# Substitutions in a minibinder against an Mvd1 C-terminal domain-containing protein

The target was a bacterial Mvd1 C-terminal domain-containing protein.

Target sequence: MNDAILIVNDKTKKTGSSTGHALMETNPYASARYHQAHQHVIQLHDVLTLGNMDRFIEIVEQEALTLHALMMASQPGYMLMEGGTLSIVNLIRQFRNDTKIPLCFTLDAGPNVHLLYPDAYKTEIVDLINRELLLFCTSNHFLDDGIGSGPAKVTNQE

Starting minibinder sequence: MTEKEEFKELFKEAIKIVKKIIEELKKMAKETDDKEEKKKLKDLIVGYKVVLRIAKNPYDLLN

Here is the predicted structure of the unmutated complex.
């Protein structure tokens, strides 16, 4: 399983915890969000134990989009996505539907996109990144193995 | 305890458990000589790192 990071904007700071805390004080969906996120953590443990890749993708992508939707619905609303973020997400969903390759995205509190995919599909995914997804990024490269470890730049690695 | 404080404790505990799972998986991956089992364990580690991030996001919002 690989993790690639697509940098849509490297000059946008992530929302800090004090800003997020203040926004949650007035967000009408905060309680539902906490319940959902807790249930998803419990469900993902079972999903990983059973190896259900389709359910993993469904939950992980729903969590990513829910985080962004919650921030949009706050007062003031926060647009953590950029146009490039949305374009990449739509292309990933189309690619997965067309090829049945189990490509998953996740998002943090910012515009950048993480790709998760099995090692067996690395050639196909690197081709997709270079051919279509880098068009929406600030650089001509992506970062490999970025989740939970410091970023390491990857330029045209196969 | 308020609902916010209850969820803060729930996510704190979930983070602790998931971190422990990741450390046990790393130990198992180190100890196995089977390439296919080592690969499965490494894939699980990546998956649980994603779970950890999902648990940390609402925890950070509560703090």
């Amino acid at each position: 399983m690989n993790d690639a990071i697509l940098i849509v904007n490297d000059k946008t700071k992530k929302t800090g915890s004090s800003t997020g805390h203040a926004l949650m004080e007035t967000n009408p969906y905060a309680s539902a969000r906490y319940h959902q996120a807790h249930q998803h953590v419990i469900q993902l443990h079972d999903v990983l134990t059973l190896g259900n890749m389709d359910r993993f993708i469904e939950i992980v992508e729903q969590e990513a989009l829910t985080l962004h939707a919650l921030m949009m619905a706050s007062q003031p609303g926060y647009m953590l996505m950029e146009g490039g973020t949305l374009s990449i997400v739509n292309l990933i969903r189309q690619f997965r539907n067309d090829t049945k390759i189990p490509l998953c995205f996740t998002l943090d509190a910012g515009p950048n996109v993480h790709l998760l995919y099995p090692d067996a599909y690395k050639t196909e995914i690197v081709d997709l990144i270079n051919r279509e997804l880098l068009l929406f990024c600030t650089s001509n490269h992506f970062l490999d193995d970025g989740i939970g470890s410091g970023p390491a730049k990857v330029t045209n690695q196969e | 305890m308020t609902e916010k404080e209850e969820f803060k404790e729930l996510f704190k505990e979930a983070i602790k458990i998931v971190k422990k799972i990741i450390e046990e998986l790393k130990k198992m991956a180190k100890e196995t000589d089977d390439k296919e089992e080592k690969k499965k364990l490494k894939d699980l580690i990546v998956g649980y790192k994603v779970v950890l991030r999902i648990a940390k996001n609402p925890y950070d919002l509560l703090n």

All structures and binding effects described here were inferred by computation, not observed in experiments.

## Y48->R

Y48->R, in the binder's second helix, was predicted to weaken binding relative to the starting design, which was retained. The tyrosine had hydrogen-bonded to target H45 and rested against both H45 and L48. Arginine kept the hydrogen bond and the L48 contact, and also bonded to the H45 backbone, but it no longer packed against the histidine. The extra bond apparently could not replace a flat aromatic ring.

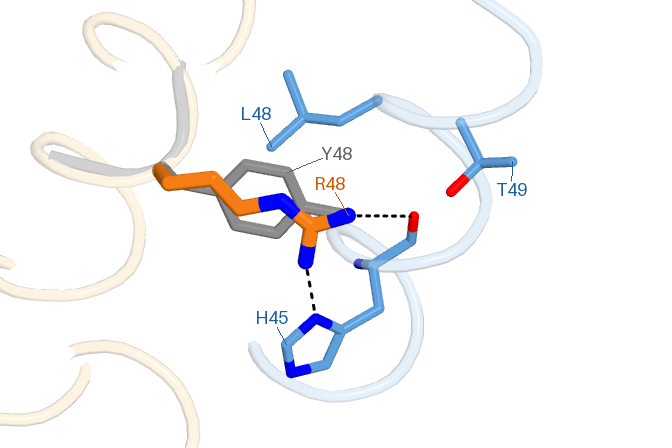
Binder Y48->R beside target H45, L48 and T49, with the old side chain in gray, the new one in orange and target residues in blue. These views use one predicted model apiece and draw its polar contacts as dashes; the text follows the consensus of the predictions, so the two can differ.

## I54->V

Predicted binding also weakened with I54->V in the second helix, so isoleucine stayed. It had lain against target E63, whereas the smaller valine touched V41 and L44 as well. These additional hydrophobic neighbors did not explain the loss, and they showed that more contacts need not mean a better fit.

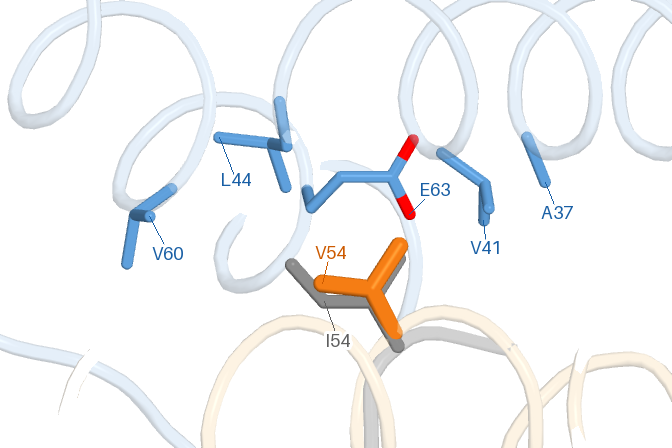
Binder I54->V with target A37, V41, L44, V60 and E63.

## P58->D

The second-helix substitution P58->D was predicted to weaken binding and was dropped. Aspartate preserved proline's contact with target A37 and formed a salt bridge with R33, but it also sat near the like-charged E63. Elsewhere, binder K4, R53 and N57 gained contacts, while F11 lost its packing against target Y34 and D43 its packing against M1. Charge repulsion and lost packing may have outweighed the gains.

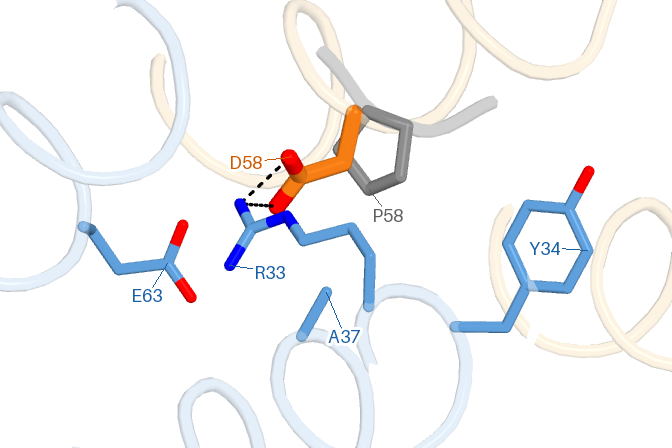
Binder P58->D with target R33, Y34, A37 and E63.

## F7->L

F7->L, in the first helix, was predicted to strengthen binding, and this candidate became the best design so far. Phenylalanine had contacted target Y34, H35 and H38, and leucine kept only the first two. However, binder E3 gained a hydrogen bond to H35 and binder L61 reached Y34, although P58 left target A37. The smaller hydrophobic side chain may have let its neighbors settle more favorably.

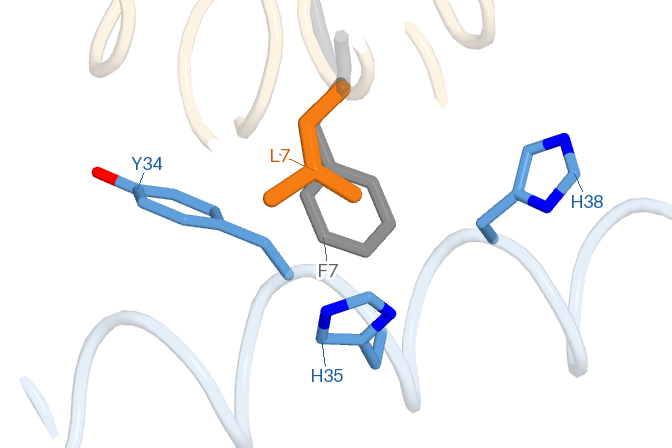
Binder F7->L with target Y34, H35 and H38.

## K4->N

With L7 carried forward, K4->N in the first helix weakened predicted binding and was set aside. Lysine had made a salt bridge with target E25 and a hydrogen bond to H21. Asparagine, shorter and uncharged, made no lasting contact, suggesting that the position needed both reach and positive charge.

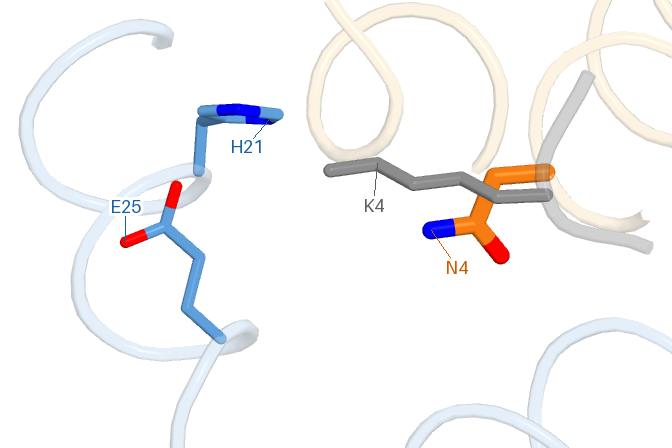
Binder K4->N with target H21 and E25.

## N63->Y

A large weakening of binding was predicted for N63->Y, at the binder's C-terminal end, and asparagine was kept. It had only grazed target H21, whereas tyrosine lay against S17. Binder L61 meanwhile lost its backbone hydrogen bond to H21 and its contact with target Y34. Accommodating the bulky ring probably disturbed the end of the adjoining helix.

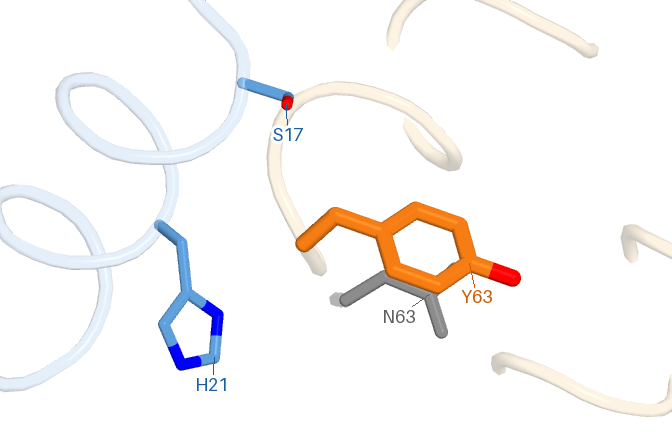
Binder N63->Y with target S17 and H21.

## I17->E

I17->E, in the first helix, left predicted binding essentially unchanged and was not adopted. Neither side chain made a persistent contact with the target, which probably explained why even exchanging a hydrophobic group for a charged one mattered so little.

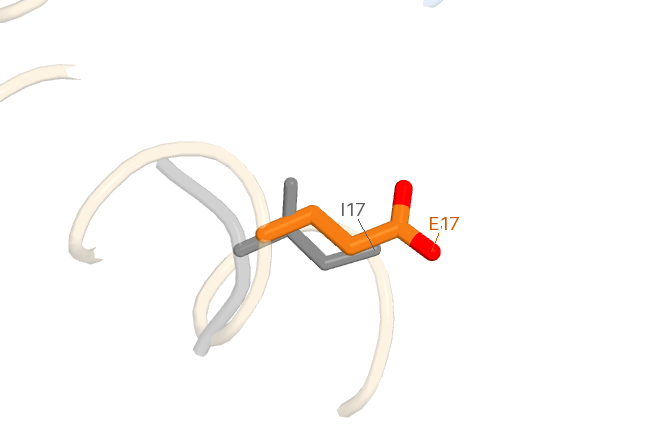
Binder I17->E, with no target residue close enough to be drawn.

## A55->V

A55->V, in the second helix, was predicted to weaken binding sharply, so alanine remained. Its methyl group had just brushed target V41. Valine made fuller contact there, but binder K39 lost its packing against target D119, and L61 its packing against Y34. These losses lay toward opposite ends of the helix, suggesting that the branched side chain had shifted its seating.

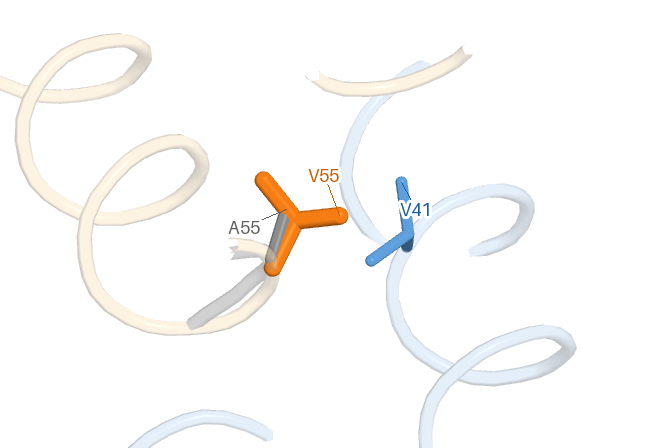
Binder A55->V with target V41.

## L61->I

Near the end of the second helix, L61->I weakened predicted binding and was discarded. Leucine had nestled against target G20, M24 and Y34, with its backbone hydrogen-bonded to H21. Isoleucine made only glancing contacts, and the backbones of both residue 61 and binder L62 lost their bonds to H21. Branching nearer the backbone seemed to suit this site poorly, despite the similar size and hydrophobicity.

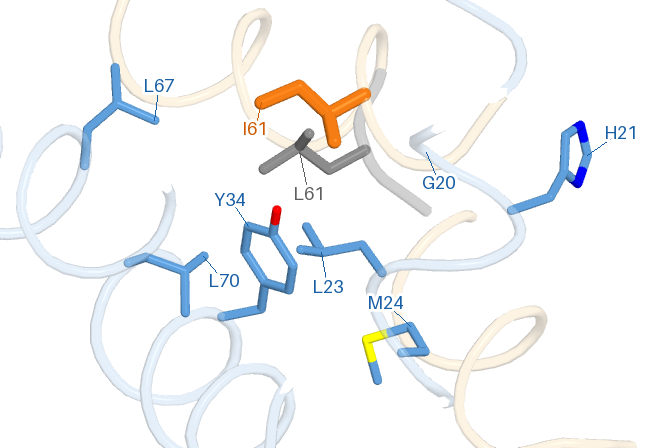
Binder L61->I with target G20, H21, L23, M24, Y34, L67 and L70.

## L10->R

The candidate carrying L10->R in the first helix was predicted to bind more weakly and was not kept. Both residues lay against target H38. Elsewhere, binder P58 regained target A37, while K39 lost its packing against D119. A compact hydrophobic group may have suited the histidine ring better than a flexible cation, but the contacts gave no clear cause.

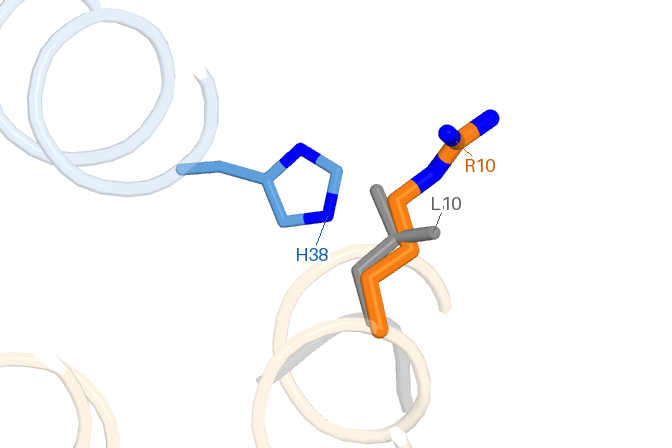
Binder L10->R with target H38.

## N63->D

N63->D was predicted to weaken binding, and the terminal asparagine again stayed. Aspartate skimmed target H21 just as asparagine had, but binder L62 lost its backbone hydrogen bond to that histidine. As with tyrosine, the effect appeared in a neighboring residue, suggesting that position 63 influenced how the end of the binder approached H21.

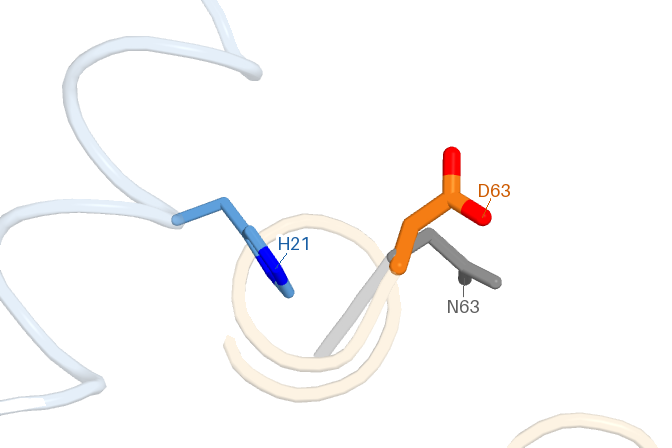
Binder N63->D with target H21.

## Y48->F

Removing a hydroxyl through Y48->F weakened predicted binding, leaving the best design so far in place. Phenylalanine preserved the packing against target H45 and L48 but could not hydrogen-bond to H45. Arginine had kept the bond and lost the histidine packing. Together, the two candidates suggested that tyrosine was favored because it supplied both.

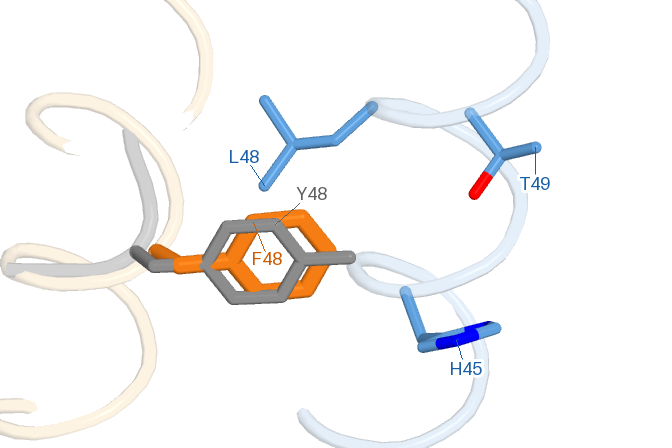
Binder Y48->F with target H45, L48 and T49.

## K38->Y

No appreciable change in binding was predicted for K38->Y in the second helix, and lysine was retained. Neither residue engaged the target consistently, so the aromatic ring evidently found no surface to exploit.

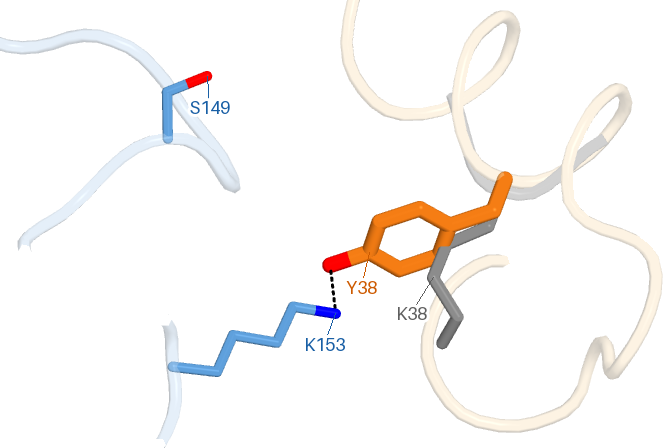
Binder K38->Y with target S149 and K153.

## V50->L

V50->L, midway along the second helix, greatly weakened predicted binding and was rejected. Valine had fitted against the hydrophobic patch of target F56, V60 and L116. Leucine kept the first two but lost L116, and binder D43 lost its packing against target M1. The patch appeared to select for a compact shape, since a longer hydrophobic side chain covered less of it.

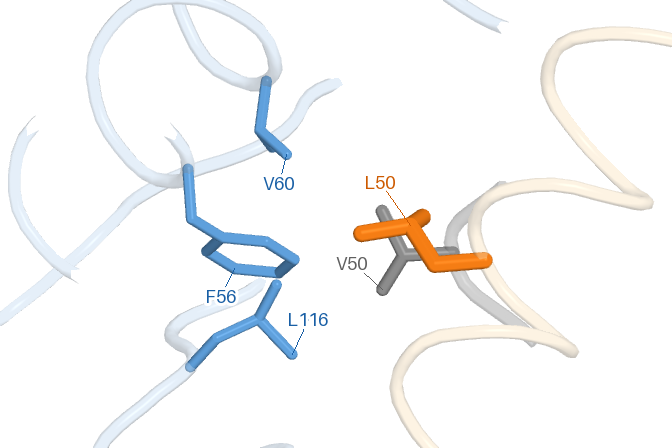
Binder V50->L with target F56, V60 and L116.

## L61->E

L61->E was predicted to strengthen binding, and it joined L7 in the best design so far. Glutamate kept leucine's packing against target M24 and Y34 and its backbone bond to H21, while adding a salt bridge with R33 and a hydrogen bond to Y34. The G20 contact and binder L62's backbone bond to H21 were lost. Glutamate's methylene groups probably stood in for leucine while its carboxylate reached polar partners, something isoleucine could not do.

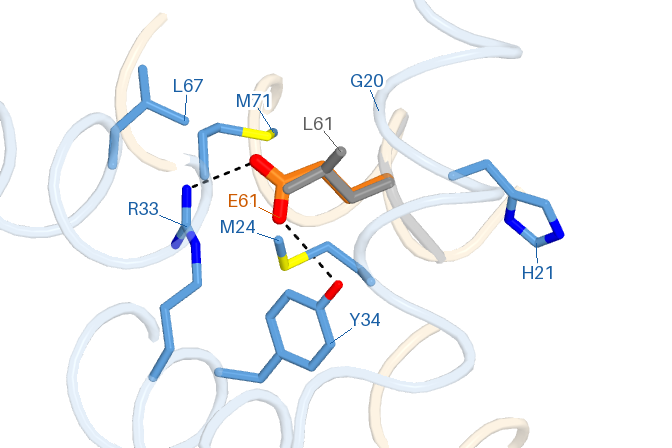
Binder L61->E with target G20, H21, M24, R33, Y34, L67 and M71.

## E61->P

E61->P was predicted to weaken binding severely, so glutamate stayed. Proline lay against target G20, M24 and M71 but gave up the interactions with R33, Y34 and H21. Binder K4 made new contacts with target E25 and Y34, while E3 lost its hydrogen bond to S31 and L62 its packing against Y34. The missing carboxylate and the rigid ring's constraint on the backbone probably both contributed.

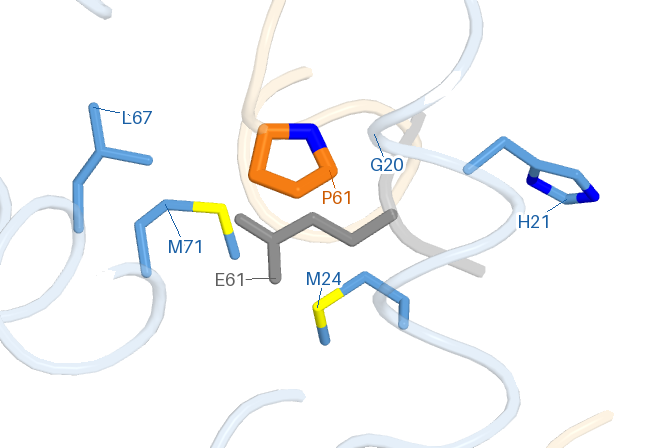
Binder E61->P, with the old binder laid onto the new pose, beside target G20, H21, M24, L67 and M71.

## The resulting design

The best design overall combined F7->L and L61->E. It was predicted to bind far more strongly than the starting design, and its interface was modelled with confidence.

Final minibinder sequence: MTEKEELKELFKEAIKIVKKIIEELKKMAKETDDKEEKKKLKDLIVGYKVVLRIAKNPYDELN

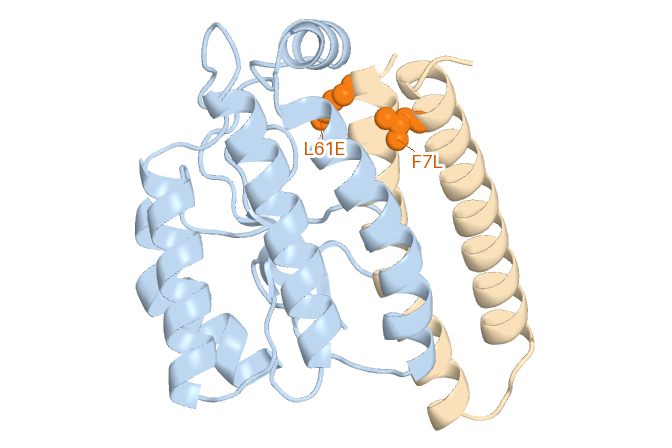
The final complex, with the target in pale blue, the binder in pale orange and side chains that differ from the start as orange spheres.

## What the predictions favored for this target

On the binder's first helix, the predictions favored a long, positive side chain at position 4 for target E25, and leucines at 7 and 10 against Y34, H35 and H38. Binder E3 and F11 also engaged this region, but neither was varied.

On the second helix, they favored tyrosine at 48, offering target H45 both a ring and a hydroxyl, and a compact valine at 50 against F56, V60 and L116. Isoleucine was preferred at 54, a small alanine at 55 facing V41, and proline at 58. Position 61 did best with glutamate, which combined packing against target M24 and Y34 with a salt bridge to R33. Asparagine was preferred at the terminus, while positions 17 and 38, which lacked persistent contacts, tolerated the substitutions tried.

The predictions argued most strongly against extra bulk at binder positions 50, 55 and 63 and against proline at 61. They also disfavored isoleucine at 61, arginine at 10, and aspartate at 63 or at 58, where it approached target E63. A new contact was often not enough when interactions elsewhere were lost with it.